Side-chain changes in a minibinder against a STAS/SEC14 domain-containing protein

The target, a STAS/SEC14 domain-containing protein from Paenibacillaceae (possibly one domain of it): MLYFESKHGVVSWDENLQSVLVEWKGFAYGEEFKSILLQGAELLKQMGGSRVLMDTRQGSAIKAEDKTWIGEFFVRRAYESGLRRLAMLEPASMVAKLSVTRTVSGLGSLPYLQENFTDWDEAVEWLSVTPKPALAIS

The starting binder, 70 residues long: SPSKGPLSRNERIVVRFFARAAKLPPGSERAEVYAEAITRFMGGLSRAQLDRLSRLSDPLRRYIAAYRAQ

Computed backbone of the complex, before any changes:
């Protein structure tokens, strides 16, 4: 279900994955970058979901101001919107891959699980697992 | 043969996720996500690949042995 589309990003709900899919296309920055991510968080909240597939395979580097905004604002907003697990498909471009990898590692400890993948099926497999109930330990 | 040379992508994912789970509180929901993911990725590995991973460390050897006993 298409939710939001801009020049450099598409946000949709994937019924099979029960997840928000964010697809990046080229170089998004500034207000467009923020809009794509905020729309993803809003959709996650509306659908009562907890999982995001961040497809950056066709994406570009992340502008320095946007890296700061992710860490200072978006991580908390995403968690409050219900995010618990994020699978990221790494950019195909080596320059973009380094930028995204450094941005993610620079965030430090996250309140949700995030893992990077190069392969769609591996990302989906990890995103789709159902954990055993933790209450069996208590 | 996939049991020789560099680890495959799926073998590396198992090793990576095992290390992540080891750093989380045992039995936590976060640890259980990684544990279930490891089981699924191991399901795609050959016996030779599982044997190879078993030789990397004692904790991983014991984990794979428990998986195989199911």
């Amino acid at each position: 279900m298409l939710y939001f589309e801009s020049k450099h990003g598409v946000v949709s709900w994937d019924e099979n994955l029960q997840s928000v899919l964010v697809e990046w296309k080229g170089f998004a920055y500034g207000e467009e970058f923020k809009s794509i991510l905020l729309q993803g968080a809003e959709l996650l909240k509306q659908m009562g979901g907890s999982r995001v597939l961040m497809d950056t395979r066709q994406g570009s580097a992340i502008k320095a101001e946007d890296k700061t905004w992710i860490g200072e604002f978006f991580v908390r907003r995403a968690y409050e919107s219900g995010l618990r697990r994020l699978a990221m498909l790494e950019p195909a471009s080596m320059v973009a891959k380094l930028s995204v990898t450094r941005t993610v590692s620079g965030l430090g400890s996250l309140p949700y699980l995030q893992e990077n993948f190069t392969d769609w099926d591996e990302a989906v497999e990890w995103l789709s697992v159902t954990p055993k109930p933790a209450l069996a330990i208590s | 043969s996939p049991s020789k040379g560099p680890l495959s992508r799926n073998e590396r994912i198992v090793v990576r996720f095992f290390a992540r789970a080891a750093k989380l509180p045992p039995g936590s929901e976060r640890a259980e996500v990684y544990a279930e993911a490891i089981t699924r990725f191991m399901g795609g590995l050959s016996r030779a690949q599982l044997d190879r991973l078993s030789r990397l460390s004692d904790p991983l050897r014991r984990y794979i042995a428990a998986y195989r006993a199911q």

The target site combines strand residues, including Arg85 and Leu113 to Phe117, with a helix bearing Asp121, Glu122, Glu125 and Trp126, and loop residues such as Asp119, Val129 and Pro131. The binder faces it with helix 1 (Arg9 to Arg20 at the interface) and helix 2 (Glu29 to Phe41).

All structures and binding effects here are computed predictions, with no experimental measurement behind them. Each variant is made from, and compared with, the best design so far, called the baseline. Below, residues belong to the binder unless marked as the target's.

1. Ile13 to Glu and Glu36 to Thr alter residues that rest against target Glu122 and Val129, respectively. The variant ranks far lower, with no reliable placement on the target. One plausible cause is that Glu13 brings a negative charge up to an acidic helix.

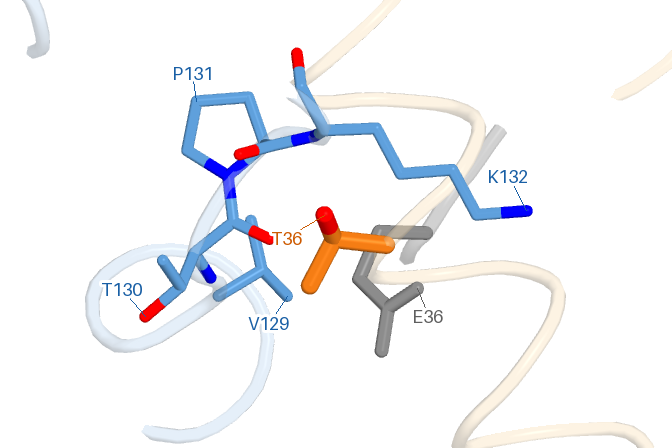
Glu36 to Thr near target Val129 and Pro131, overlaid on the baseline pose, with the old side chain gray, the new one orange and target residues blue. These views use one predicted model apiece and draw its polar contacts as dashes; the discussion ignores those that don't recur across predictions.

2. Phe17 to Arg, Gly27 to Trp and Arg30 to Glu come together. Phe17 lies against target Glu115, Phe117 and Trp126, while Gly27, in a loop, has no lasting partner. Arg30 touches target Leu113 and hydrogen-bonds to the backbone of target Leu110. The set is predicted to destabilize the complex severely, and no clear binding mode emerges. Putting a charge into an aromatic cluster is probably costly, though the changes cannot be separated.

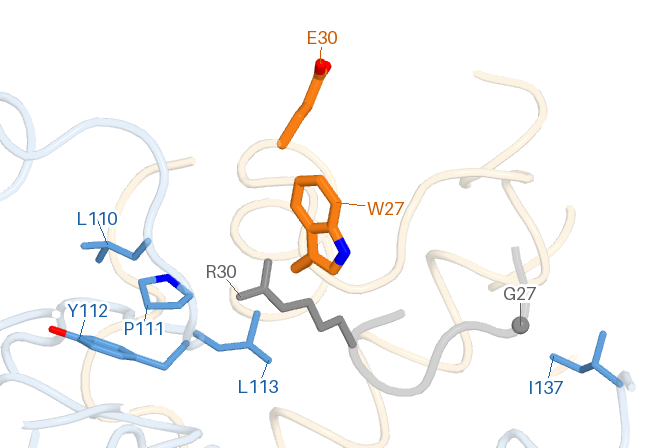
Arg30 to Glu and Gly27 to Trp, overlaid on the baseline pose, with target Leu110 to Leu113.

3. Arg30 to Leu replaces the partner of target Leu110 and Leu113, and Ala37 to Val enlarges a residue that grazes target Trp126 and Val129. The pair is expected to hurt greatly, and the binder's position becomes uncertain. Leucine's side chain cannot hydrogen-bond, and branched valine may crowd the interface or weaken the helix.

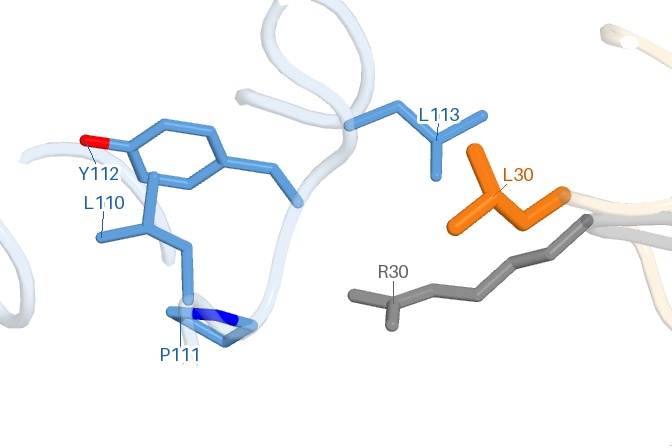
Arg30 to Leu, overlaid on the baseline pose, near target Leu110 and Leu113.

4. Asn10 to Asp changes a residue that skims target Glu122, and Glu36 to Leu changes one lying against target Val129. The modelled interface improves greatly, and both changes enter the baseline. Leu36 keeps the valine contact, while Asp10 has no regular partner. The binder shifts: Arg9 and Ile13 leave target Glu122, and Arg9 gains a salt bridge to target Asp121. Leucine likely suits a nonpolar neighbor better than glutamate does, but neither change is tested alone.

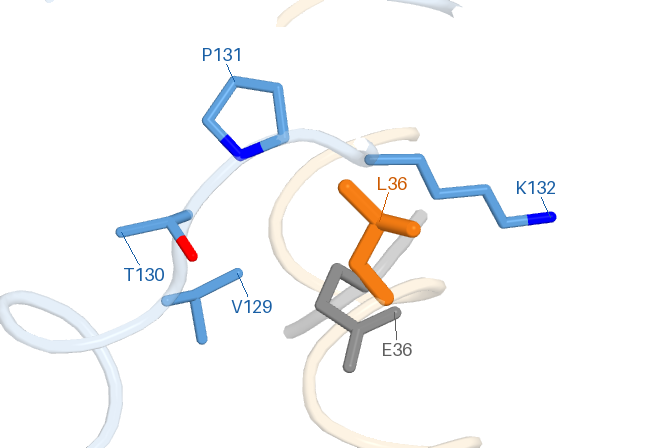
Glu36 to Leu beside target Val129 and Pro131.

5. The changes are Arg9 to Asn, Arg30 to Leu and Val33 to Asp. In the shifted pose, Arg9 forms salt bridges with target Asp121 and Glu125, Arg30 pairs with target Glu115, and Val33 meets target Trp126 and Val129. This variant ranks far lower and has no dependable docked structure. Losing salt bridges while pressing an acid against nonpolar groups could explain it.

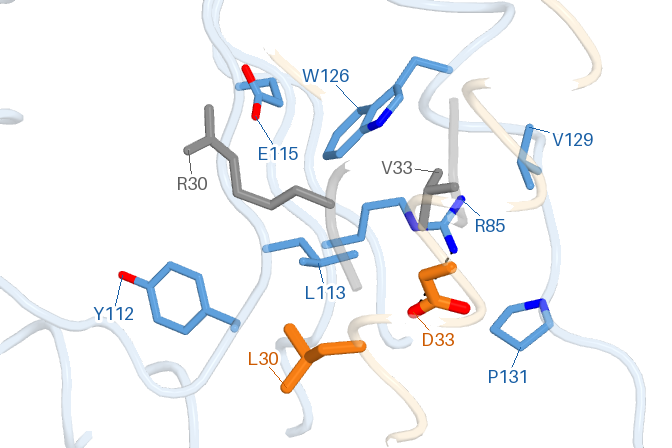
Val33 to Asp and Arg30 to Leu, with target Glu115, Trp126 and Val129.

6. Phe17 to Ile, Arg20 to Lys and Arg30 to Phe span both helices. Phe17 now contacts target Phe117, Glu122 and Trp126. Arg20 touches target Phe117 and hydrogen-bonds to the backbone of target Asn116, and Arg30 pairs with target Glu115. The combination is expected to hurt badly, leaving the new contacts unresolved. Isoleucine remains hydrophobic and lysine positive, so side-chain shape may matter, as may the charge lost at position 30.

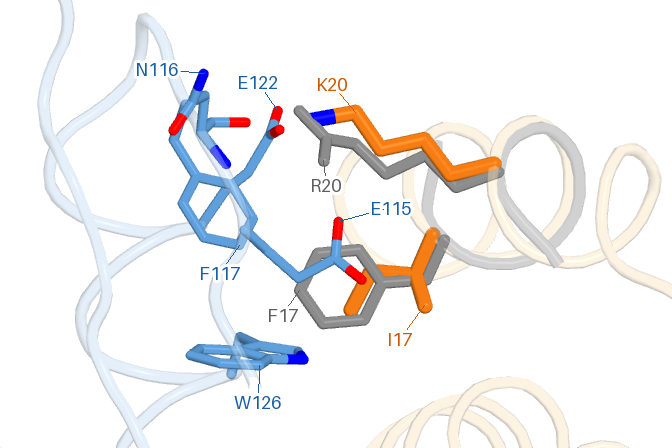
Arg20 to Lys and Phe17 to Ile, overlaid on the baseline pose, near target Asn116, Phe117 and Trp126.

7. Phe17 to Gly removes the ring beside target Phe117 and Trp126, while Glu29 to Asp and Phe41 to Leu shrink the partners of target Leu113 and Glu125. These changes are predicted to destabilize the complex strongly, and the binder finds no convincing position. Glycine probably leaves a cavity and loosens helix 1.

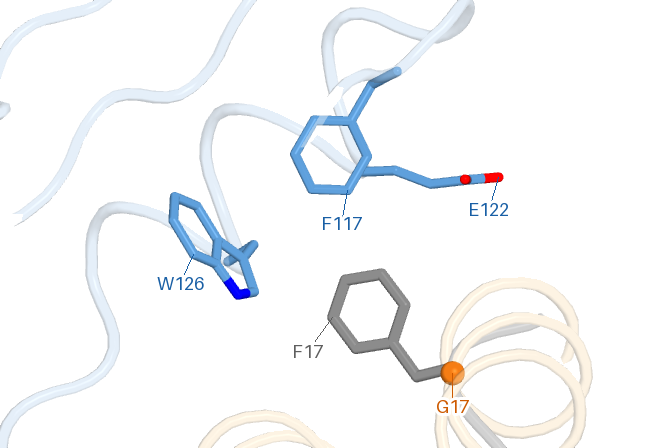
Phe17 to Gly, overlaid on the baseline pose, with target Phe117, Glu122 and Trp126.

8. Arg40 to Glu reverses a charge in light contact with target Glu125, Ser128 and Val129, and Phe41 to Met replaces the ring against target Glu125. The variant ranks much lower, with its docking uncertain. Repulsion between Glu40 and the target's acidic helix is a reasonable suspect.

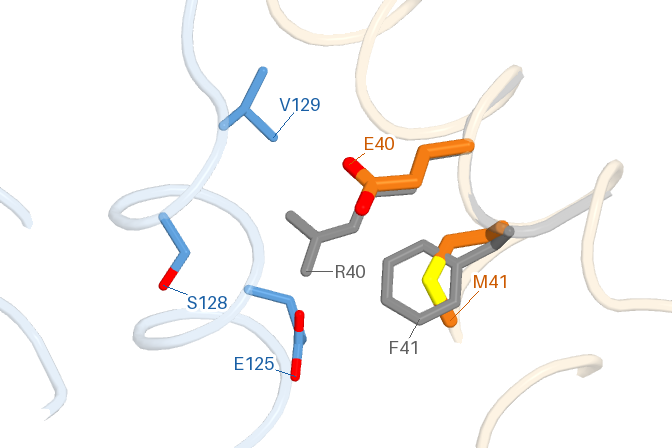
Arg40 to Glu and Phe41 to Met, overlaid on the baseline pose, near target Glu125, Ser128 and Val129.

9. Ile13 to Arg changes a neighbor of target Glu125, and Arg20 to Ala trims the side chain reaching target Asn116 and Phe117. Together they are expected to hurt greatly, and no trustworthy pose results. Any attraction gained by Arg13 may be outweighed by its bulk or by losing Arg20's hydrogen bond.

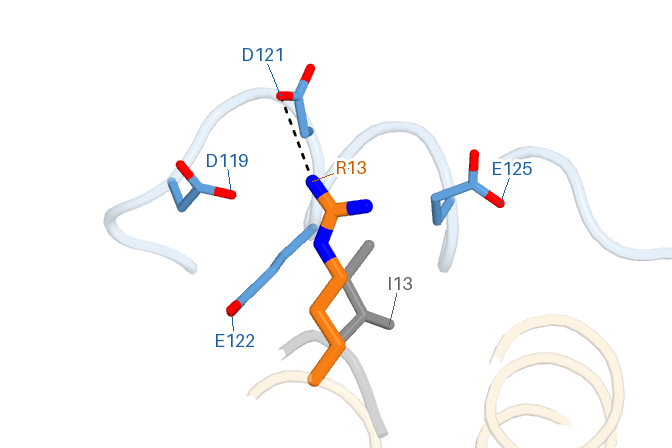
Ile13 to Arg among target Asp119, Asp121, Glu122 and Glu125.

10. Phe17 to Leu removes the ring next to target Phe117 and Trp126, while Leu36 to Tyr adds one at the contact with target Val129. The variant ranks far lower and cannot be placed reliably. Leucine may underfill the first site, or tyrosine may overfill the second.

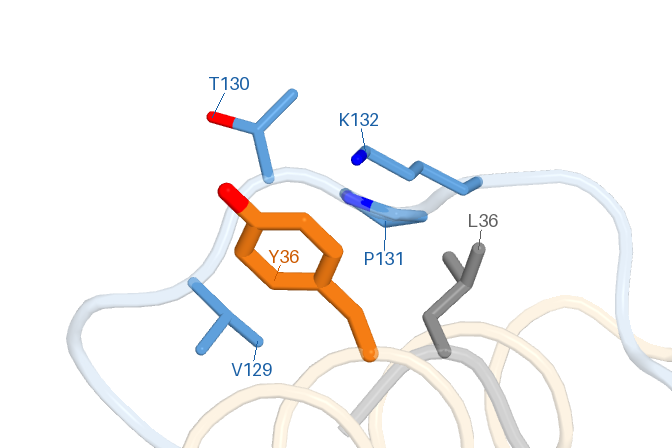
Leu36 to Tyr beside target Val129 and Pro131.

11. Arg12 to Lys, Arg16 to Lys and Tyr34 to Trp each preserve chemical class. Both arginines form salt bridges with target Glu122, and Arg12 also with target Asp119. Tyr34 hydrogen-bonds to target Glu115 and leans on target Trp126. The modelled interface deteriorates sharply. Lys12 disengages, but Lys16 and Trp34 keep the old contacts, and Trp34 adds target Phe117. The pose moves, separating Phe17 from target Phe117 and Arg9 from target Asp121. The larger ring may be displacing its neighbors.

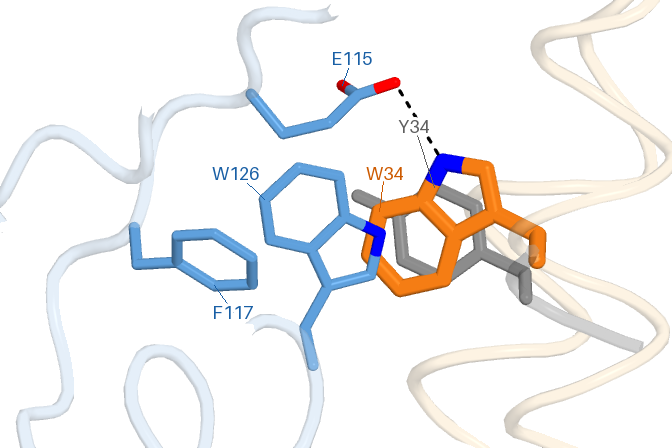
Tyr34 to Trp with target Glu115, Phe117 and Trp126.

12. Leu36 to Pro and Ala37 to Thr both face target Val129, which the leucine presses against and the alanine only brushes. The pair is predicted to destabilize the complex greatly. Pro36 loses its contact, and Thr37 scarcely reaches the target. Val33 also parts from target Val129, and Phe17 from target Phe117. Proline, lacking a backbone amide hydrogen, likely disturbs helix 2.

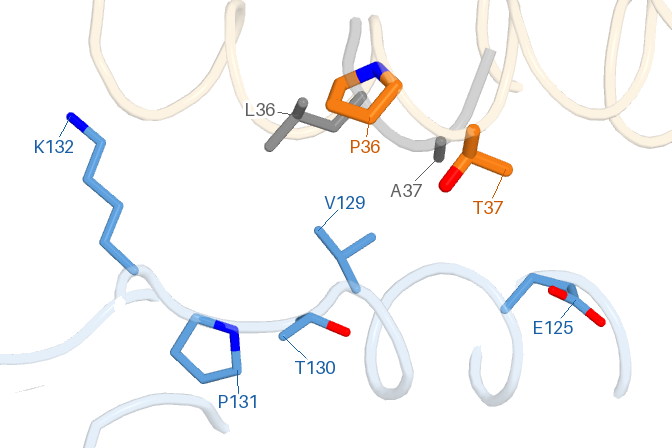
Leu36 to Pro and Ala37 to Thr near target Glu125, Val129 and Pro131.

13. Arg12 to Glu, Phe41 to Lys and Asp58 to Pro are combined. Arg12 pairs with target Asp119 and Glu122, Phe41 rests on target Glu125, and Asp58, in helix 4, has no persistent target contact. The variant ranks higher, and all three changes join the baseline. Lys41 still lies against target Glu125 and adds a salt bridge to it, a plausible but unisolated source of the gain. Glu12 and Pro58 make no lasting contact. Arg9 trades target Glu125 for target Asp119, perhaps compensating for the loss of Arg12.

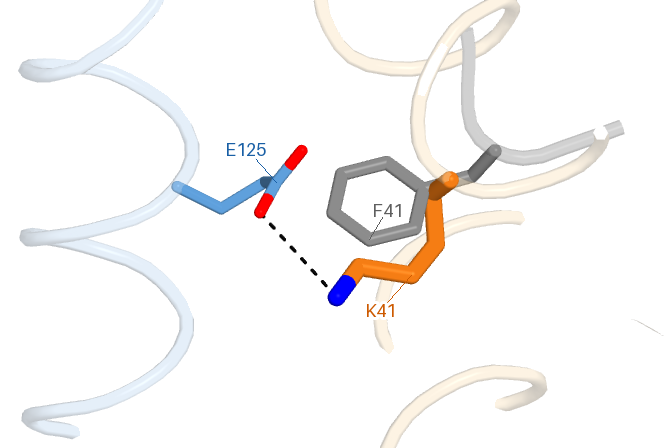
Phe41 to Lys beside target Glu125.

14. The changes are Phe17 to Leu, Arg30 to Glu and Lys41 to Phe. Phe17 sits among target Phe117, Glu122, Glu125 and Trp126. Arg30 engages target Leu113, Glu115 and the Gln114 backbone, and Lys41 pairs with target Glu125. The set is expected to hurt severely, and the bound arrangement is unclear. Removing positive charges opposite target acids probably compounds the loss of ring packing at position 17.

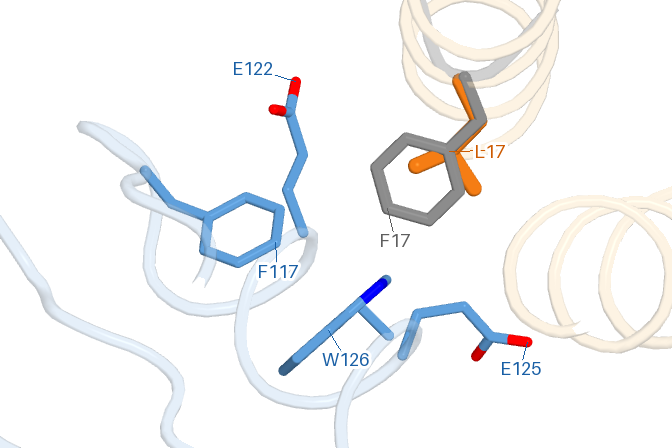
Phe17 to Leu, overlaid on the baseline pose, with target Phe117, Glu122, Glu125 and Trp126.

15. Arg30 to His shortens the salt-bridge partner of target Glu115, and Val33 to Phe enlarges a residue against target Arg85 and Trp126. The variant ranks far lower, without a well-defined pose. Mostly uncharged histidine is likely a poor substitute for arginine, and phenylalanine may not fit.

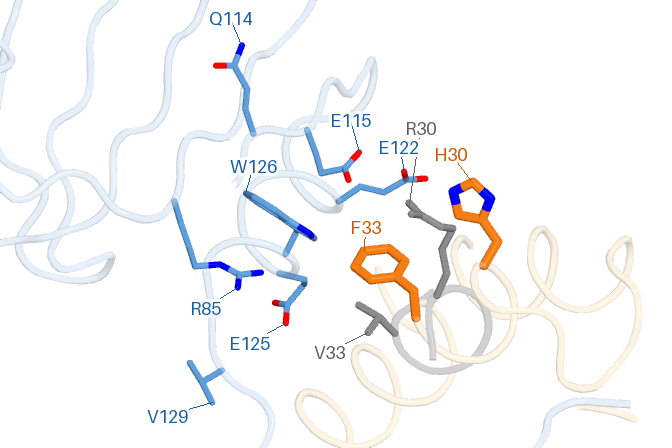
Val33 to Phe and Arg30 to His near target Arg85, Glu115 and Trp126.

16. Phe17 to Leu and Arg30 to Glu again alter the partners of the target's aromatic pair and its Glu115, this time with Lys41 retained. The modelled interface deteriorates greatly. Leu17 touches target Glu122 and Glu125 but neither aromatic ring. Glu30 still meets target Leu113, yet lies near the like charge of target Glu115. Lost packing and repulsion probably both contribute.

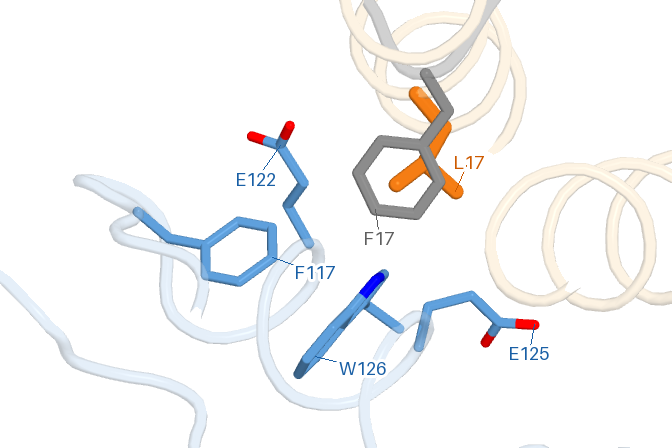
Phe17 to Leu with target Phe117, Glu122, Glu125 and Trp126.

The best design overall is variant 13, which ranks far higher than the start and has a confidently predicted interface. It carries Asn10 to Asp, Arg12 to Glu, Glu36 to Leu, Phe41 to Lys and Asp58 to Pro.

Its sequence: SPSKGPLSRDEEIVVRFFARAAKLPPGSERAEVYALAITRKMGGLSRAQLDRLSRLSPPLRRYIAAYRAQ

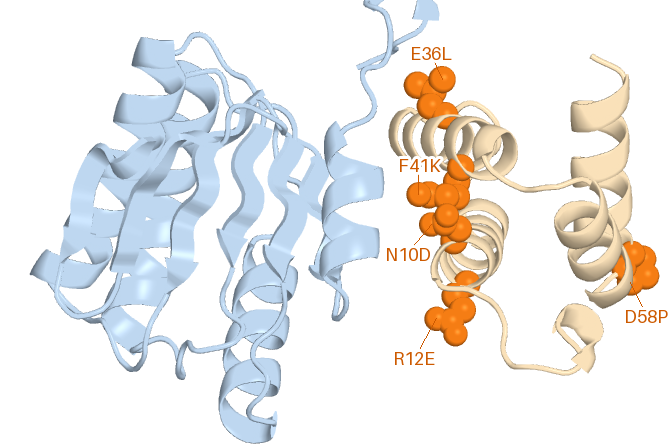
The final complex, with the target pale blue, the binder pale orange and side chains that differ from the start as orange spheres.

Because every variant combines changes, preferences at single positions are inferences. The predictions favor a hydrophobic center: Phe17 against target Phe117 and Trp126, compact Val33 and Ala37, Leu36 against target Val129 and Pro131, and Tyr34 touching target Trp126 while hydrogen-bonding to target Glu115.

Around it they favor long, positive side chains: Arg9 for target Asp119 and Asp121, Arg16 for target Glu122, Arg20 and Arg30 for target Glu115 and the adjoining backbone, and Arg40 and Lys41 for target Glu125. Position 12 can do without its positive charge. The models argue against replacing Phe17 or Arg30, placing acids at 13, 30, 33 or 40, introducing bulkier rings at 33, 34 or 36, and putting proline in the contact face of helix 2.